Interviewer: The target is a Rieske domain-containing protein from Actinomycetes.

Target sequence: MLKELCPVDAVATGEAARFEFASAAGNAIAIALVHSESGNWYALEDRCSHGRFKLSDGFVDEETIECTRHGAVFDLATGDPRTLPATKPVKTYPTHVRSGSVFVELDAD

Starting nanobody, numbered sequentially: QVQLQESGGGLVQAGGSLRLSCTVSGRIFDRSSIGWFRQAAGKGREFVAAMSWNDDKTYHTDSVKGRFTISKDSAKNTMYLQMNSLKPEDTAVYYCAHSYAGYNYDREKKYNNWGQGTQVTVSS

Predicted structure:
Amino acid sequence: MLKELCPVDAVATGEAARFEFASAAGNAIAIALVHSESGNWYALEDRCSHGRFKLSDGFVDEETIECTRHGAVFDLATGDPRTLPATKPVKTYPTHVRSGSVFVELDAD
Amino acid sequence: QVQLQESGGGLVQAGGSLRLSCTVSGRIFDRSSIGWFRQAAGKGREFVAAMSWNDDKTYHTDSVKGRFTISKDSAKNTMYLQMNSLKPEDTAVYYCAHSYAGYNYDREKKYNNWGQGTQVTVSS
């Protein structure tokens, strides 16, 4: 399911923003939309691997985002952890820029 | 590109009521929210209330609970803050603000666009 989130100027390079959606079951789905320092867009599940902290509050660079509480670093493109100790990958979602807006592909409901 | 204009401020006696309006121009996205903040003379800007635009969830700071109500008129792209039982400590410049991402409603830095403010003065 394709969702239009915001204009491209809503999130500065090196910043992230949190978007929340309700699933069909009423559970919250939270997305960290990341505008990397290299100018690319990424979307990840907005939680650190323990589920208690938001990646959208983390430190963003060209290819990674660092969780502020635990210091875990994740690859923006894949969601894979880049630092030890072993943390589970964070789910990623495809992003698209169209007509000055950023879109995310959510799972089908 | 989103622009906001507050209105409805003024002078009111303690115990009185005012309704502030925030008219929003520009495109309102699905996950957007509108918040109200206030700034008393010599103080920092503080959160008052916020509303998610499309799912109508509301939030408010404890000091206004039971007294202030946030609502909207989607046809007019206008958010309202109904302020009842006003106290002198409610005296401030009131600002509305817009965020494309409707989370962290009480964090000033998460808002993308701000109005110019409207003065509310509550006399004893």
């Amino acid at each position: 399911m394709l969702k239009e989130l915001c204009p491209v100027d809503a999130v500065a390079t090196g910043e992230a923003a949190r978007f929340e959606f309700a699933s069909a079951a009423g559970n919250a789905i939270a997305i960290a939309l990341v505008h990397s320092e290299s100018g690319n867009w990424y979307a990840l599940e907005d939680r650190c691997s323990h589920g208690r902290f938001k990646l959208s509050d983390g430190f963003v660079d060209e290819e990674t985002i660092e969780c502020t509480r635990h210091g875990a670093v994740f690859d923006l493109a894949t969601g894979d952890p880049r630092t030890l100790p072993a943390t589970k990958p964070v789910k990623t979602y495809p992003t698209h820029v169209r007509s000055g807006s950023v879109f995310v592909e959510l799972d089908a409901d | 590109q989103v622009q906001l204009q507050e209105s409805g401020g003024g002078l009111v006696q303690a115990g009185g009521s005012l309704r502030l309006s925030c008219t929003v121009s520009g495109r309102i996205f699905d996950r957007s929210s509108i918040g109200w903040f206030r700034q008393a003379a010599g103080k920092g800007r503080e959160f008052v209330a916020a509303m998610s635009w499309n799912d109508d969830k509301t939030y408010h700071t404890d000091s206004v609970k039971g007294r202030f109500t946030i609502s909207k008129d989607s046809a007019k792209n206008t958010m309202y803050l109904q302020m009842n039982s006003l106290k002198p400590e409610d005296t401030a410049v009131y600002y509305c603000a817009h965020s494309y991402a409707g989370y962290n409603y009480d964090r000033e830095k998460k808002y993308n666009n701000w109005g110019q403010g409207t003065q509310v003065t509550v006399s004893s």

Designer: Every structure and binding effect here is computed, and none is measured.

Interviewer: How does the binder fare with R27G, in CDR1?

Designer: R27 forms a salt bridge with the target's E4. The candidate is a much poorer predicted binder than the start and has no reliable docking position. Glycine removes the charge pair and probably loosens the loop too.

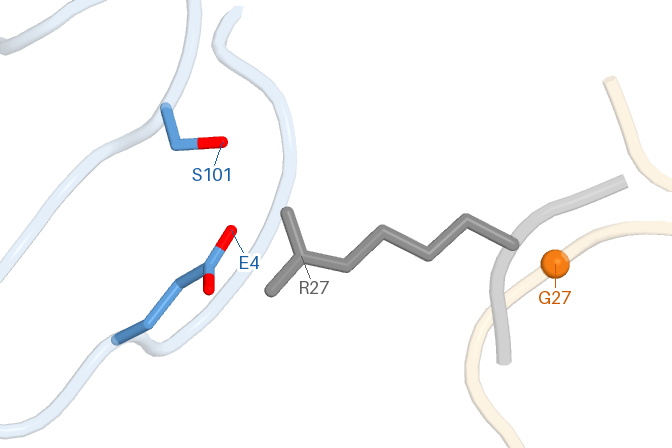
R27G near target E4 and S101, with the old side chain gray, the new one orange and target residues blue. Throughout, dashed lines are the polar contacts of just the one model drawn; the discussion ignores those that don't recur across predictions.

Interviewer: What about A101V/R107Q, both in CDR3?

Designer: A101 rests against target F19, and R107 pairs with target D57. Together the replacements are predicted to be very damaging, leaving the binding mode uncertain. Valine's branching or the lost charge could be responsible, but their effects can't be separated.

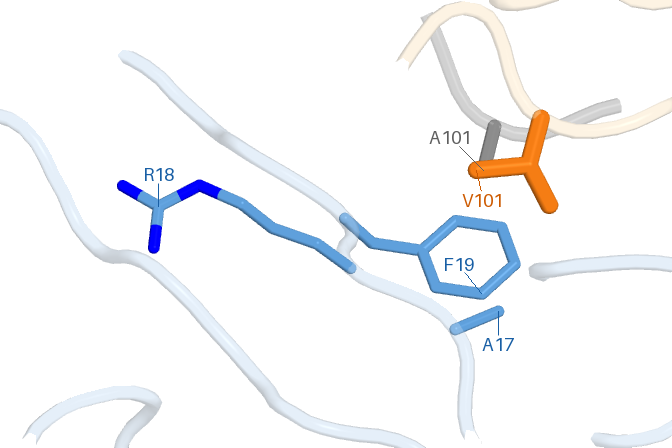
A101V near target A17, R18 and F19.

Interviewer: And A101F on its own?

Designer: In place of alanine's contact with target F19, it is computed to be unfavorable. The ring reaches target A10, V11, A17 and F19, but binder Y100 loses target C6, and binder R107 loses its salt bridge. In this setting, fitting the ring may cost its neighbors more than it gains.

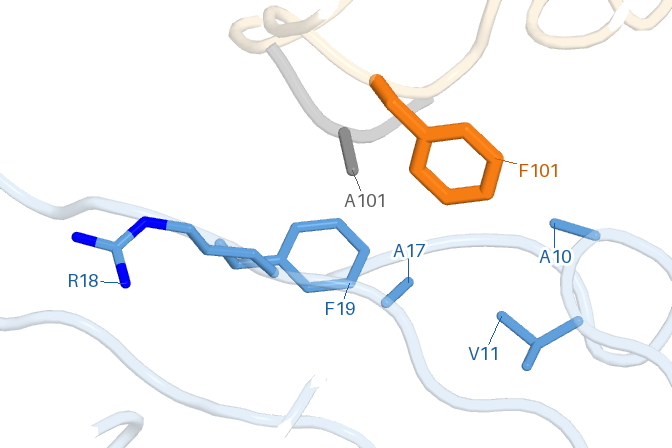
A101F near target A10, V11, A17 and F19.

Interviewer: What happens with F29Y/N112H?

Designer: F29, in CDR1, lies across target E4, L5, C6 and P7. N112, in CDR3, hydrogen-bonds to the backbone of target A10. This candidate is expected to be a weaker binder. Its placement is too uncertain to read contacts from, and neither replacement can be singled out.

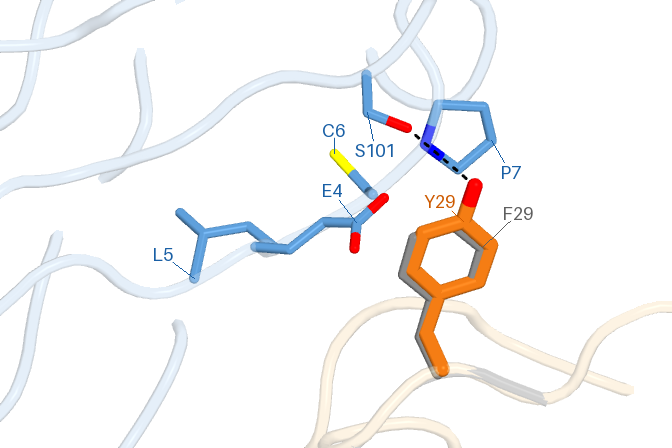
F29Y near target E4, L5, C6 and P7.

Interviewer: Suppose only N112 changes, as N112L?

Designer: The amide that bonds to target A10 gives way to a hydrocarbon, which is predicted to be strongly deleterious. No dependable complex emerges. Leucine can't make that side-chain bond, which the starting design may rely on.

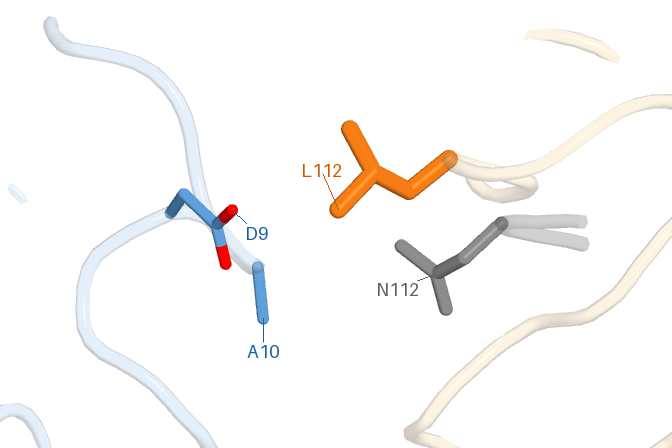
N112L near target D9 and A10.

Interviewer: How does F29L compare?

Designer: Replacing the ring that spans target E4 through P7 gives a poorer predicted binder. Leucine touches only E4. Hydrophobicity alone seems insufficient where a broad, flat ring can cover the strand.

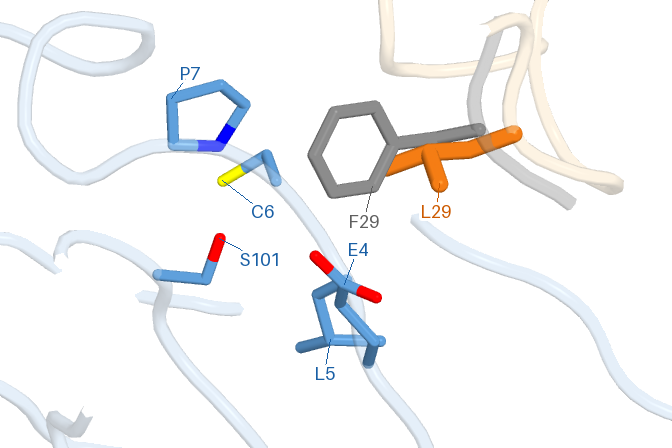
F29L near target E4, L5, C6 and P7.

Interviewer: What does N104G do in CDR3?

Designer: N104 hydrogen-bonds to target K54, and the replacement is computed to be unfavorable. Glycine makes no lasting contact, so the loop presumably loses a useful polar anchor.

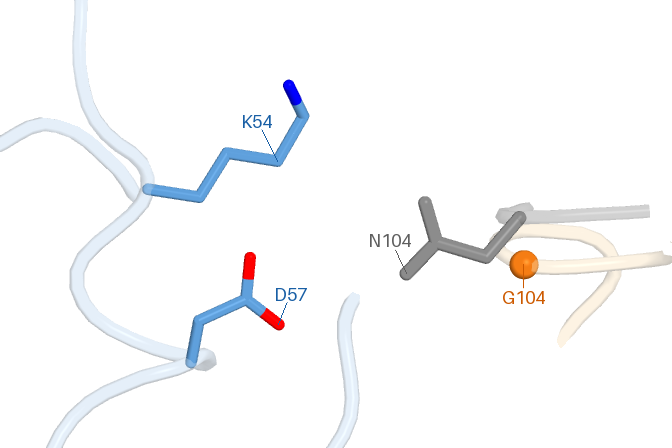
N104G near target K54 and D57.

Interviewer: And K110R, in the same loop?

Designer: K110 has a salt bridge to target D57. With arginine, the design is expected to be a weaker binder. The bridge survives, so the contacts don't explain the drop.

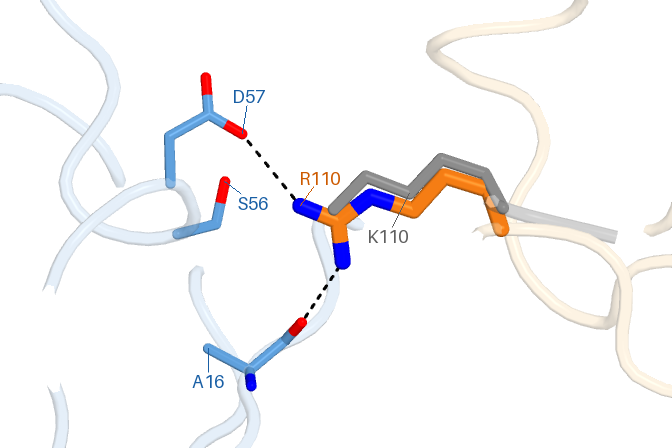
K110R near target A16, S56 and D57.

Interviewer: Back in CDR1, what about R31S?

Designer: R31 leans on target F19 and F21 and hydrogen-bonds to the E20 backbone. The replacement is predicted to be advantageous and becomes the running best. Serine keeps the F19 contact and the hydrogen bond. Binder D30 gains a salt bridge to target K3, and binder G102 bonds backbone to backbone with target R18, though R107 loses its bridge. A smaller side chain may let both loops settle against the strands.

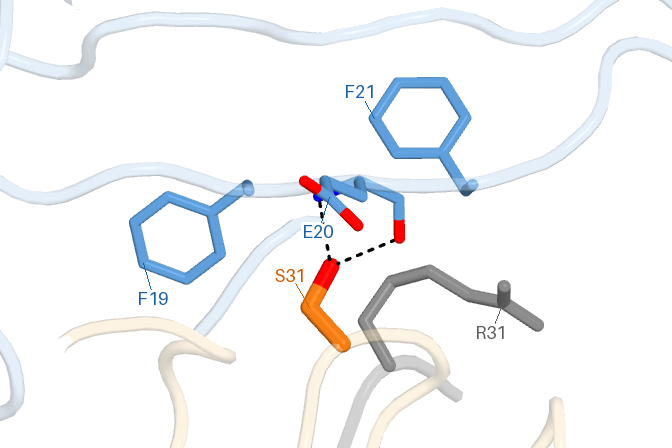
R31S near target F19, E20 and F21.

Interviewer: With S31 in place, how does Y100W do?

Designer: Y100, in CDR3, sits against target C6, P7 and A10. This candidate is a far poorer predicted binder than the running best. Tryptophan keeps P7 and A10 but misses C6, and binder N112 loses its bond to A10. The larger ring probably fits this patch badly.

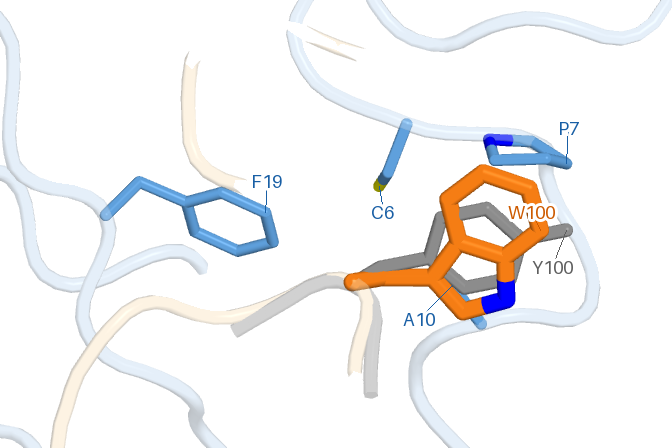
Y100W near target C6, P7, A10 and F19.

Interviewer: What comes of Y103G, further along CDR3?

Designer: In the running best, Y103 contacts target R18, K54 and D57, with a hydrogen bond to D57. The replacement is predicted to be beneficial, so it is carried forward with S31. Glycine only grazes K54, so direct contacts don't explain the gain. The loop may take a better shape without the bulk.

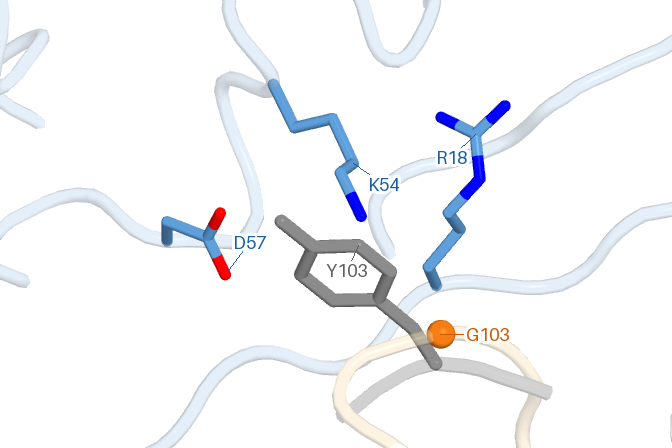
Y103G near target R18, K54 and D57.

Interviewer: And F29Y alone, on that design?

Designer: F29 still covers target E4 through P7. Tyrosine is predicted to be tolerated, with no clear gain, so F29 stays. It keeps those contacts and adds a hydrogen bond to E4, which may merely repay the cost of taking these polar groups out of water.

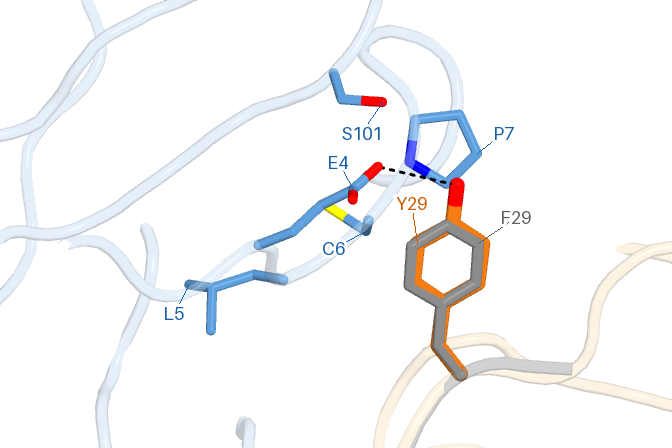
F29Y near target E4, L5, C6 and P7.

Interviewer: What about its neighbor, with D30E?

Designer: D30 pairs with target K3. Lengthening it is predicted to be neutral, and the running best is unchanged. Glutamate keeps the salt bridge and also reaches target F21, apparently too small an addition to matter alone.

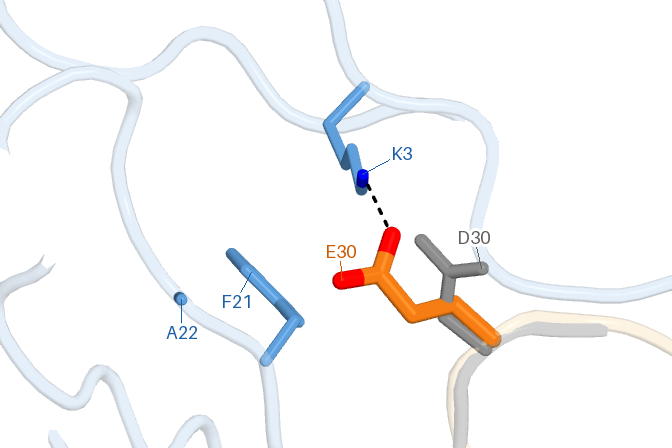
D30E near target K3, F21 and A22.

Interviewer: How does F29L/G103K turn out?

Designer: F29 lies along target E4 through P7, while G103 just brushes target K54. The pair is computed to be highly unfavorable. Leucine again holds only E4, and lysine lies against target R18. Binder D30 picks up target F21, but S31 and N104 lose hydrogen bonds to target E20 and D57, respectively. Leucine's poor coverage probably contributes, and a positive charge beside R18 may add to it.

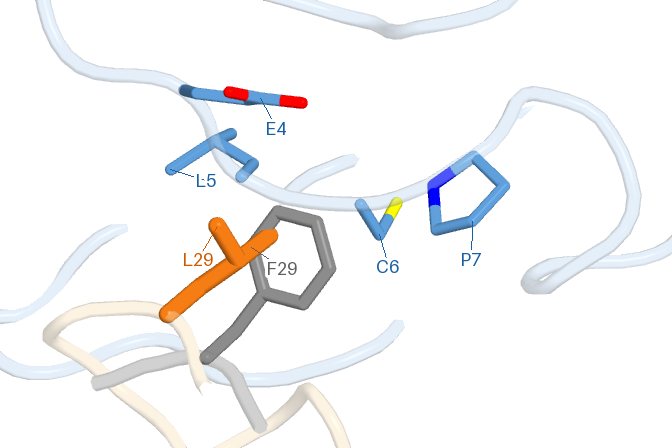
F29L near target E4, L5, C6 and P7.

Interviewer: And D30E/A101F together?

Designer: D30 bridges to target K3, and A101 touches target F19. The combination is expected to be a stronger binder and becomes the running best. E30 keeps the bridge and nestles against K3 and F21, while F101 covers target A10, V11, A17 and F19. Binder S31 reaches F21, N104 switches its hydrogen bond from target D57 to K54, and Y105 bonds to target E20. Binder N112 loses its bond to A10.

Interviewer: How does that square with the earlier A101F result?

Designer: D30E alone is predicted to be neutral, which points to the ring or to cooperation between the two. S31 and G103 are also present now and may let the loop accommodate phenylalanine on that hydrophobic patch.

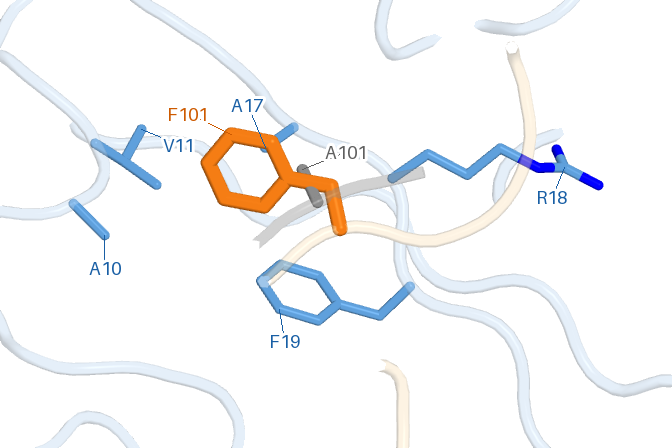
A101F near target A10, V11, A17 and F19.

Interviewer: What does F29Y do in this setting?

Designer: F29 has the same contacts with target E4 through P7, and the replacement is again predicted to be neutral, so it isn't kept. Tyrosine covers the same stretch, now without the hydrogen bond. The ring seems to be what counts.

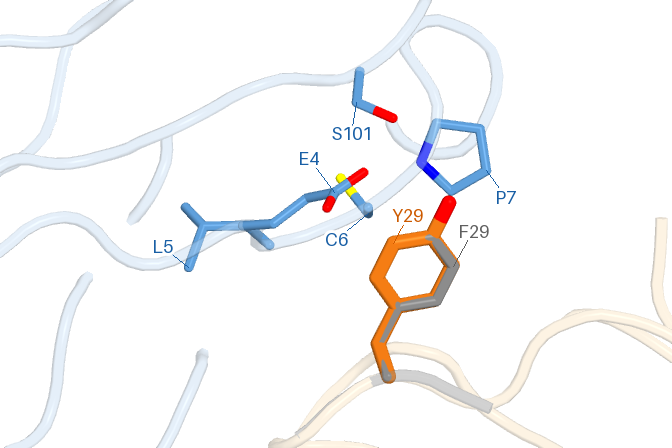
F29Y near target E4, L5, C6 and P7.

Interviewer: What about K57S, in the binder's CDR2?

Designer: K57 has no persistent contact with the target. Serine is predicted to be tolerated, leaving the running best as it is. It makes no contact either, consistent with a position outside the interface.

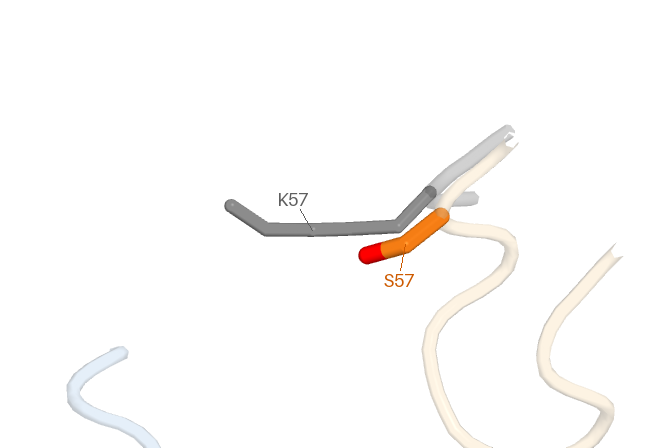
K57S, with no target residue close enough to be drawn.

Interviewer: And N112H by itself?

Designer: N112 now only skims target A10. The candidate is neither a better nor a poorer predicted binder, and N112 stays. Histidine skims A10 too, while binder Y105 loses its bond to target E20. With its own hydrogen bond already gone, position 112 may matter less than at the start.

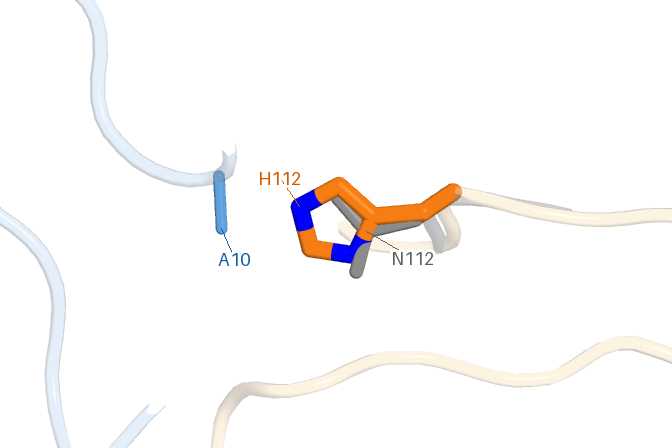
N112H near target A10.

Interviewer: How does F101Y fare?

Designer: F101 covers target A10, V11, A17 and F19. Adding a hydroxyl is predicted to be deleterious. Tyrosine retains only A17 and F19. Binder N112 regains its bond to A10, but E30 packs less against target K3, S31 loses F21, and N104 loses its bond to K54. The polar tip likely suits this hydrophobic patch poorly and shifts the ring.

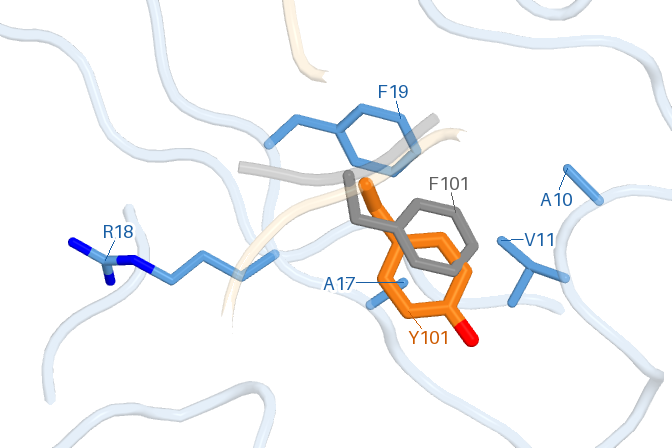
F101Y near target A10, V11, A17 and F19.

Interviewer: Which design comes out best overall?

Designer: The one carrying D30E/R31S/A101F/Y103G. It is a much better predicted binder than the start, and its interface is modelled with confidence.

Its sequence is: QVQLQESGGGLVQAGGSLRLSCTVSGRIFESSSIGWFRQAAGKGREFVAAMSWNDDKTYHTDSVKGRFTISKDSAKNTMYLQMNSLKPEDTAVYYCAHSYFGGNYDREKKYNNWGQGTQVTVSS

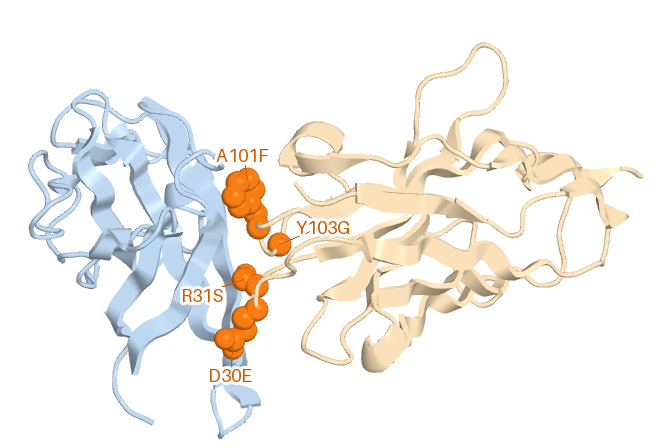
The whole final complex, with the target pale blue, the binder pale orange and side chains that differ from the start as orange spheres.

Interviewer: What does this target want from a binder?

Designer: The predictions favor aromatic rings over its exposed strands and the adjoining loop. That means phenylalanine or tyrosine at binder position 29 for target E4 through P7, and tyrosine at 100 for C6, P7 and A10. Phenylalanine at 101 suits the patch around V11 and F19, though it is favored only alongside E30, S31 and G103.

Around these rings, they favor R27 opposite target E4, an acidic residue at 30 opposite K3, and asparagine at 104 for K54. Small residues do well at 31 and 103. In the best design, S31, G103 and Y105 all hydrogen-bond to target E20, G102 pairs with the R18 backbone, and R107 bridges to D57 despite lying near the like charge of K54.

They argue against glycine at 27 or 104, leucine at 29, tryptophan at 100 and tyrosine at 101. On the starting design, they also disfavor arginine at 110 and leucine at 112.